The target is an antibiotic biosynthesis monooxygenase from Alphaproteobacteria, or possibly one domain of it.

Target sequence: MTVARVILINVPEENAIEAERVWKAQCAPLMARQQGCRSEKLMKSLDRPGLYISYAEWDSLEDIDRYRESTDHESIQSETRALQGARAVVWCYQIID

Starting antibody Fv, numbered sequentially along each chain: VH: QVQLQESGGGLVQPRGSLKLSCAASGFTFPFFIFNWVRQAPGKGLEWVARIRSSSNNYATYYADSVRDRFTISRDDSQSMLYLQMNNLKTEDTGIYYCVRDGLEEYDVYWGQGTTLTVSS VL: DIQLTQSPSSLAVSAGEKVTMNCKSSQNLLENNLGLYALAWYRQKPGQSPKLLIYWGFILHSGVPDRFTGSGSGTDFTLTISSVQAEDLAVYYCKQDDFPWTFGGGTKLEIK

Computed backbone of the complex, before any changes:
């Protein structure tokens, strides 16, 4: 069952360019190497400055759970939290064809 | 598994000093933000102090009730969080919790607490 | 600082009964861009440290039984326990997640 993991990330506008750089350079490569991660994309809101979505497709919830317990996940959280005022919420979806 | 263990509590006279420690294991300590939260007898929970990671130059923040008397610090190489408490008052009496703070709101872990009693 | 007022301060119920407790904030807790309320609920059992139950106003923390429900909006929030169990004996705290953190005074739940 293919699962979409969606992270809504709000970053203060003054930190938005740095957030994009950190995600591209450090977070995306770590996520892309995880077992079961098929793809990852960072999307920037055209309507709300500072709002982003990280959209990732995974093979299973079990693969996501393994990733969430990993030091790679800790590193991604740390890089994002270093951006003062950053807040996030995570949703998982089943992809319906 | 995440573990946070506070120590150094005890009985102290007013205007005295005490240093609390929090030993951490089971996670990459330098990556996280830490807080101290206290709970007075018969009262609720009160945030006391925060220290951010090296990515924010270890910035520190304090509740008004403890500013200029308490100092939060950390030693990333030993995975230790500290709270130096000076000029203690009876209203500082309570259980002190070490709290790890992450990015997502559900990623908050609490230690077991250590008891400070400030009494003549 | 944002003040949180909890009510009632205590209550006692029989196992299986529904319990409702309230938390009122001095300021609206909406995080505009996320569309969620920065309010959490904690349970503190006797002799234990606080444990997260609900975050972002209504999201159930992993491992928490589904008899717990968070609701409300703006400044008024509610924790509901649909069928109280004996292990629910505790004090319940609301916490707002804006910085600096502030907590409500707690609601003590006793099981008859």

All structures and binding effects described here are predictions, and none has been measured.

The first trial is heavy-chain D101Y, in CDR-H3, where the aspartate forms a salt bridge with the target's R81. The variant's predicted affinity falls sharply, and the starting design remains the incumbent. The model finds no reliable way to dock it. Tyrosine removes the negative charge and adds a bulky ring, and either could upset the fit around the arginine.

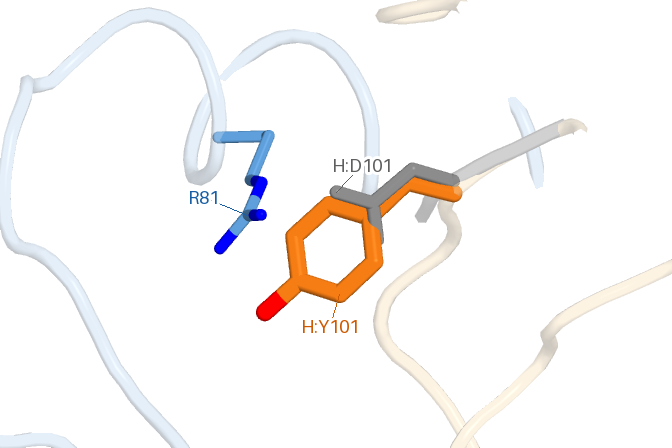
Heavy-chain D101Y is overlaid on the earlier pose beside target R81, with the old side chain gray, the new one orange and the target blue. The close-ups each come from a single predicted structure, whose polar contacts are dashed; the text goes by what most predictions agree on, which may be fewer bonds.

Trial 2 is heavy-chain Y106I+D107S. Y106 lies against the target's R68 and hydrogen-bonds to it, while D107 hydrogen-bonds to target Q77. Given these mutations, the model expects much weaker binding, and they are dropped. No dependable pose emerges. Isoleucine has no hydroxyl and serine has less reach than aspartate, but the blame cannot be divided between them.

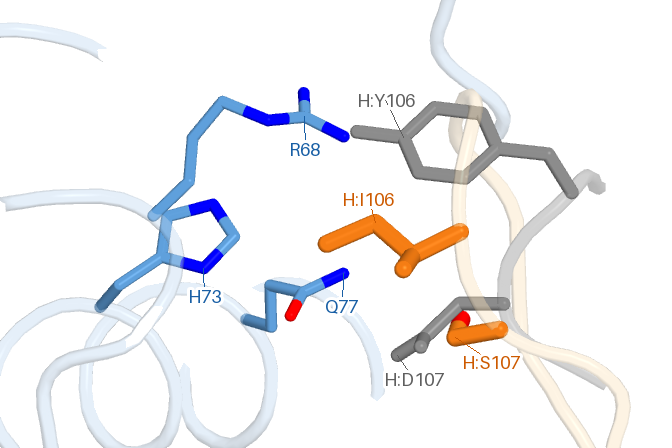
Heavy-chain Y106I+D107S is overlaid on the earlier pose near target R68, H73 and Q77.

Trial 3 makes heavy-chain L103F, at a CDR-H3 leucine resting on the target's Q77 and T80. Predicted binding goes up, and the variant becomes the incumbent. The phenylalanine touches target T80, R81, A86, R87 and A88, so the larger ring probably fills space between helix and strand that leucine leaves open. Next door, heavy-chain E104 gains a salt bridge to target R5, a hydrogen bond to H73 and contact with V90.

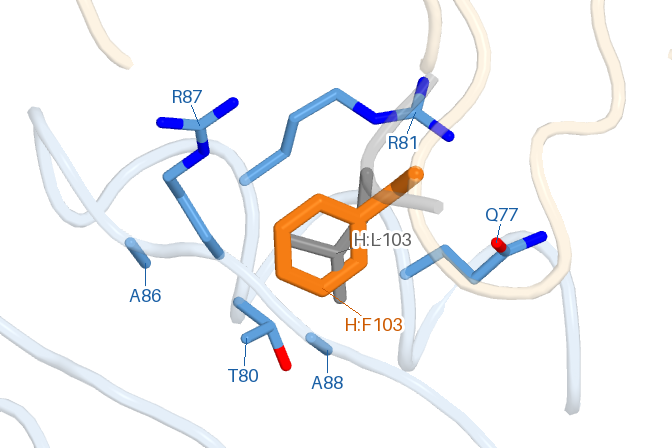
Heavy-chain L103F is shown among target Q77, T80, R81, A86, R87 and A88.

Trial 4 moves to CDR-H1 with heavy-chain T28A. The threonine hydrogen-bonds to the target's E74 through both backbone and side chain. The prediction is a much worse binder, so the threonine stays. The variant's placement is too uncertain to read contacts from, but losing a hydroxyl that suits the glutamate's carboxylate is a plausible cause.

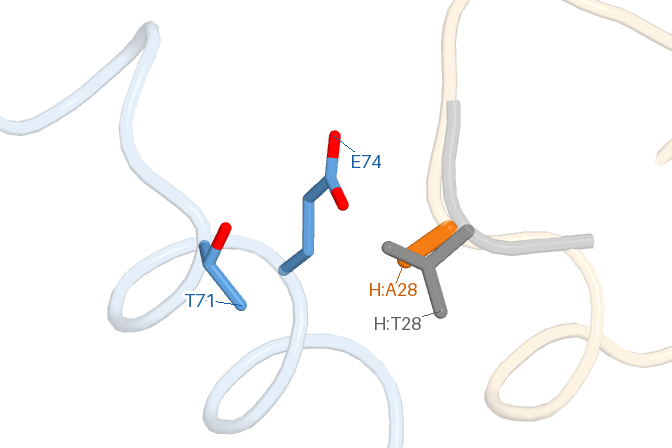
Heavy-chain T28A is shown near target T71 and E74.

Trial 5 combines heavy-chain S55L+D101G. S55, in CDR-H2, only grazes the target's S78 and A82, and in this incumbent D101 only brushes R81. The variant's computed affinity drops steeply, and it is set aside without a trustworthy pose. Such faint contacts do not explain the loss. Glycine might loosen CDR-H3 or leucine might crowd the target's helix, and the trial cannot separate the two.

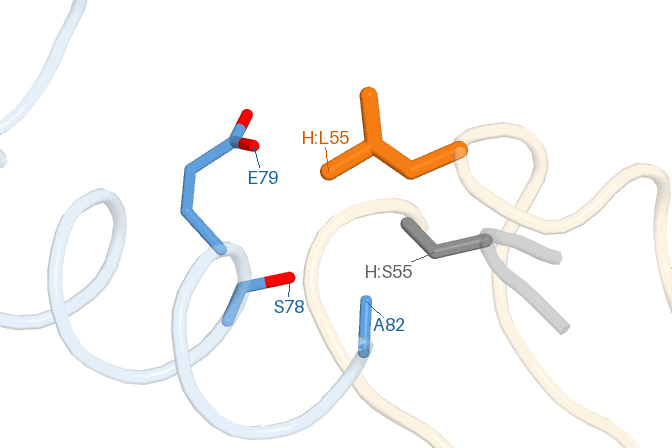
Heavy-chain S55L is shown near target S78, E79 and A82.

Trial 6 is light-chain E31W, in CDR-L1. The glutamate hydrogen-bonds to the target's N10 and lies along R87, forming a salt bridge with it. With this mutation the model expects greatly diminished binding, and the incumbent holds. The complex cannot be placed with confidence. A large, neutral indole is probably a poor substitute for a carboxylate beside these polar side chains.

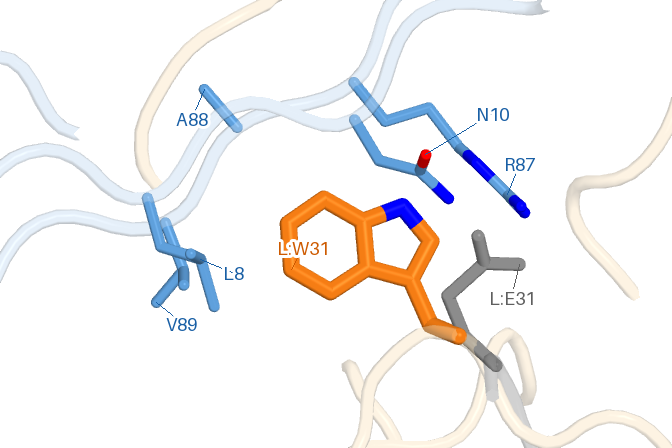
Light-chain E31W is shown with target L8, N10, R87, A88 and V89.

Trial 7 pairs heavy-chain I33W+S53D. I33, in CDR-H1, leans on the target's R81, while S53, in CDR-H2, has no lasting contact with the target. Predicted binding rises, and both mutations enter the incumbent. W33 also sits against R81, and D53 just reaches target S78. Heavy-chain D101 gains a backbone hydrogen bond to R81, and E104 bonds to target Q77 while losing its salt bridge to R5. Heavy-chain R52 and N56 let go of the target's backbone. An indole makes a good surface for an arginine, which may explain the gain, though neither mutation is tested alone.

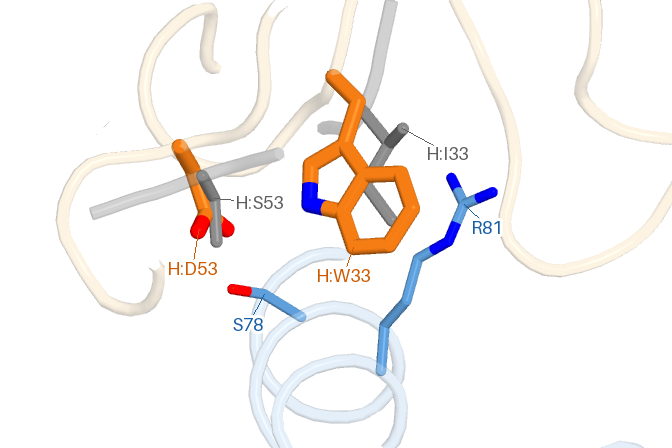
Heavy-chain I33W+S53D is shown with target S78 and R81.

Trial 8 is heavy-chain F32Y, at a CDR-H1 ring that rests against the target's E74. The model calls this a better binder, and it takes over as the incumbent. Tyrosine keeps the contact and adds a hydrogen bond to E74, so its hydroxyl seems to supply a polar partner at little cost in shape. A close approach between the like charges of heavy-chain R50 and target R81 also disappears, which may help.

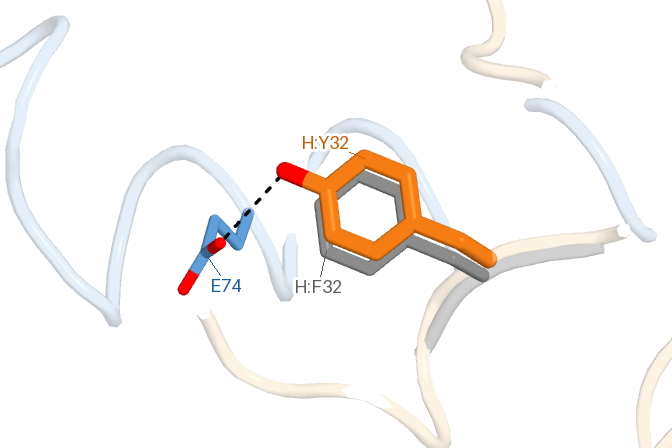
Heavy-chain F32Y is shown beside target E74.

Trial 9 makes heavy-chain G102L, at a CDR-H3 glycine whose backbone hydrogen-bonds to the target's R81. The variant's modelled affinity decreases greatly, and the glycine is kept. There is no credible pose to inspect. The loop may have little room for a side chain here, or may need a backbone shape that glycine adopts most easily.

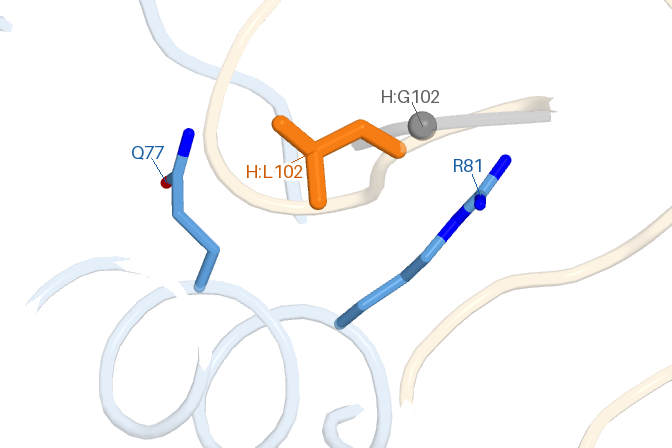
Heavy-chain G102L is overlaid on the earlier pose near target Q77 and R81.

Trial 10 is heavy-chain W33Q, replacing the indole that lies against the target's R81. Given glutamine, the model expects far poorer binding, and the mutation is discarded. Q33 still touches R81, and the backbone of heavy-chain F31 gains a hydrogen bond to it. However, heavy-chain D101 loses its salt bridge to that arginine, and the backbone bonds from D101 and G102 go too. The tryptophan may therefore hold R81 where CDR-H3 can engage it.

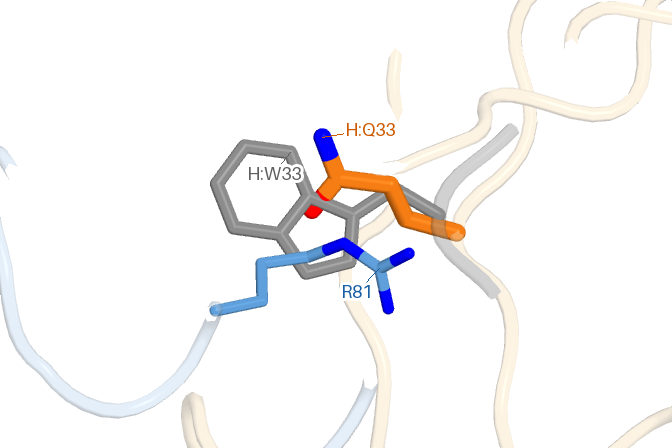
Heavy-chain W33Q is shown beside target R81.

Trial 11 tries heavy-chain G102Y, again at the glycine whose backbone bonds to the target's R81. Predicted binding goes down heavily, leaving the incumbent in place. The tyrosine lies on target H73 and Q77 and hydrogen-bonds to H73. Heavy-chain D53 gains a bond to target S78, and E104 gains a salt bridge to R5 and a backbone bond to Q77. Yet position 102 no longer bonds to R81, and heavy-chain F103 and D107 lose Q77. The new contacts apparently fail to repay the disturbance to the loop.

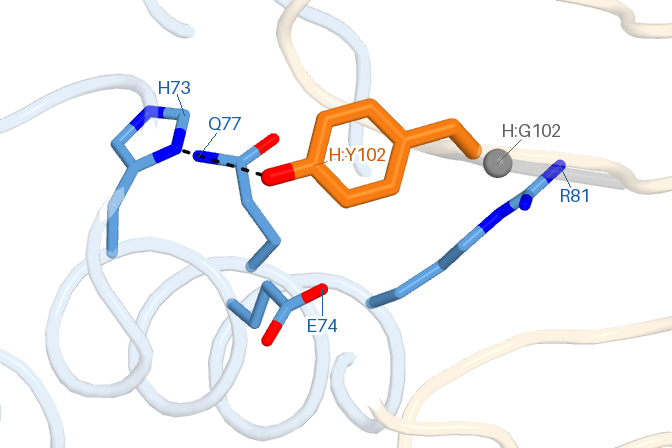
Heavy-chain G102Y is shown with target H73, E74, Q77 and R81.

Trial 12 is heavy-chain F103A, at the ring that now spans the target's Q77, T80, R81, A86, R87 and A88. The computed verdict is a far worse binder, so F103 stays. Alanine reaches only Q77 and R81. Heavy-chain E104 and D107 lose their hydrogen bonds to Q77, although D53 gains one to target S78. The order of phenylalanine over leucine, with alanine also well below phenylalanine, suggests that this site rewards hydrophobic bulk.

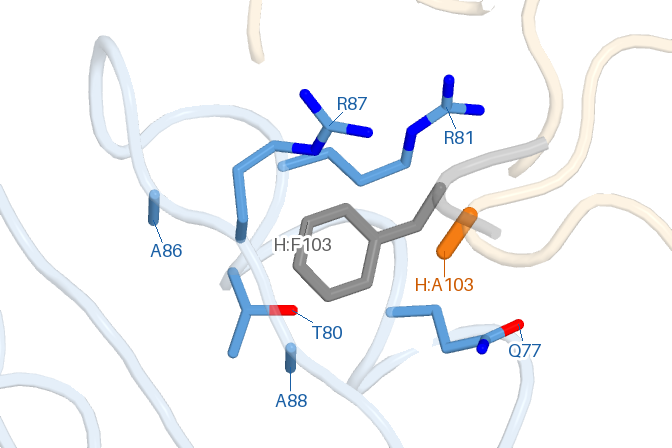
Heavy-chain F103A is shown among target Q77, T80, R81, A86, R87 and A88.

Trial 13 combines heavy-chain T28A+E105P. T28 bonds to the target's E74 through backbone and side chain, while E105, in CDR-H3, has no persistent target contact. The variant's predicted affinity is much lower, and neither mutation is kept. A28 retains only the backbone bond, and P105 stays off the target. Heavy-chain D53 gains target S78, but D107 loses Q77, light-chain W56 leaves target V89, and light-chain D97 loses its salt bridge to target R87. Proline may distort the loop, but T28A fares badly alone in trial 4 and could be cause enough.

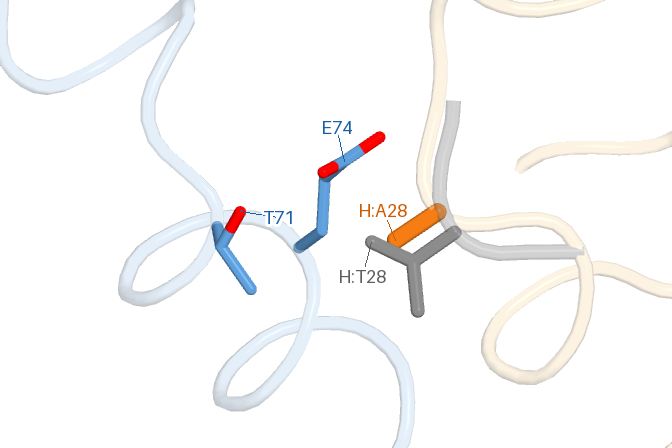
Heavy-chain T28A is shown near target T71 and E74.

Trial 14 is heavy-chain G102N, another replacement for the glycine that bonds to the target's R81. The model expects diminished binding, though less severely than with leucine or tyrosine, and the incumbent stands. Asparagine preserves the backbone bond. Heavy-chain D53 bonds to target S78 and E104 settles against Q77, but D107 loses Q77 and heavy-chain R50 again nears the like-charged R81. Asparagine is fairly small and tolerates some glycine-like backbone shapes, which may soften the penalty.

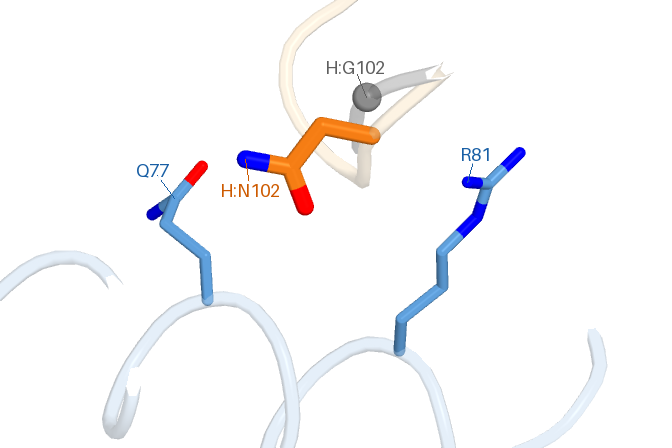
Heavy-chain G102N is shown with target Q77 and R81.

Trial 15 makes heavy-chain W33D, exchanging the ring against the target's R81 for an acid. Predicted binding goes down, though less than with glutamine, and W33 is retained. D33 scarcely reaches R81. Heavy-chain D101 loses its backbone bond to R81, and F103 and E104 lose target Q77, while heavy-chain R52 bonds to the backbone of R81 and D53 to target S78. Opposite charge may compensate a little, but it seems no substitute for the indole's broad face.

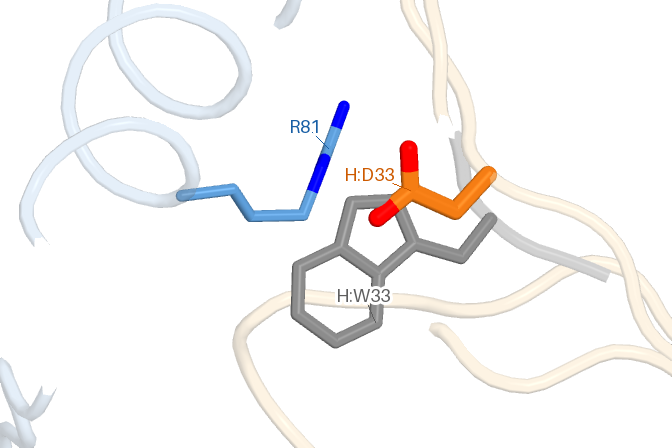
Heavy-chain W33D is shown beside target R81.

The best design is the incumbent from trial 8, carrying heavy-chain F32Y+I33W+S53D+L103F with the light chain unchanged. It is predicted to bind far better than the start, with a confidently modelled interface.

Final sequence: VH: QVQLQESGGGLVQPRGSLKLSCAASGFTFPFYWFNWVRQAPGKGLEWVARIRDSSNNYATYYADSVRDRFTISRDDSQSMLYLQMNNLKTEDTGIYYCVRDGFEEYDVYWGQGTTLTVSS VL: DIQLTQSPSSLAVSAGEKVTMNCKSSQNLLENNLGLYALAWYRQKPGQSPKLLIYWGFILHSGVPDRFTGSGSGTDFTLTISSVQAEDLAVYYCKQDDFPWTFGGGTKLEIK

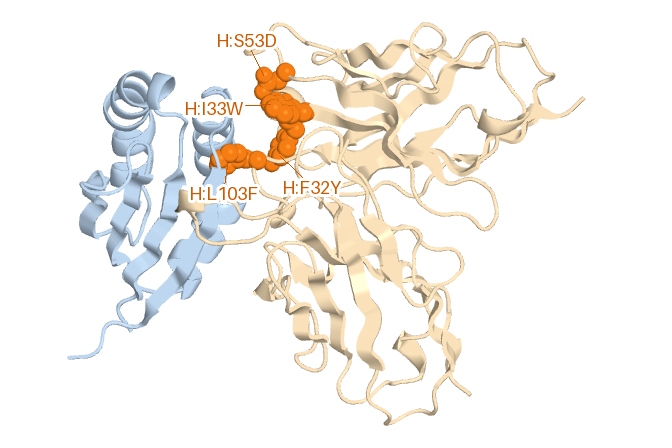
The final complex is shown with the target pale blue, the binder pale orange and the side chains that differ from the start as orange spheres.

The predictions favor a binder that surrounds the target's R81, with a broad aromatic at heavy-chain 33, an aspartate at 101 and a glycine at 102. They favor a large hydrophobic ring at heavy-chain 103, reaching from target Q77 and T80 across to A86, R87 and A88. Target E74 is best served by hydroxyls, from heavy-chain T28 and Y32. Heavy-chain Y106 and D107, facing target R68 and Q77, are worth keeping, though they are tested only together, and the contribution of D53 is unresolved.

On the light-chain side, the predictions favor an acid at 31 for target R87, which also pairs with light-chain D97. Light-chain L34, L36, W56, F58 and I59 cover the strands around target L8, V89 and W91, but no trial probes them. The changes to avoid are adding a side chain at heavy-chain 102, shrinking the rings at 33 or 103, removing the hydroxyl at 28, and replacing the acids that face R81 and R87 with bulky neutral residues.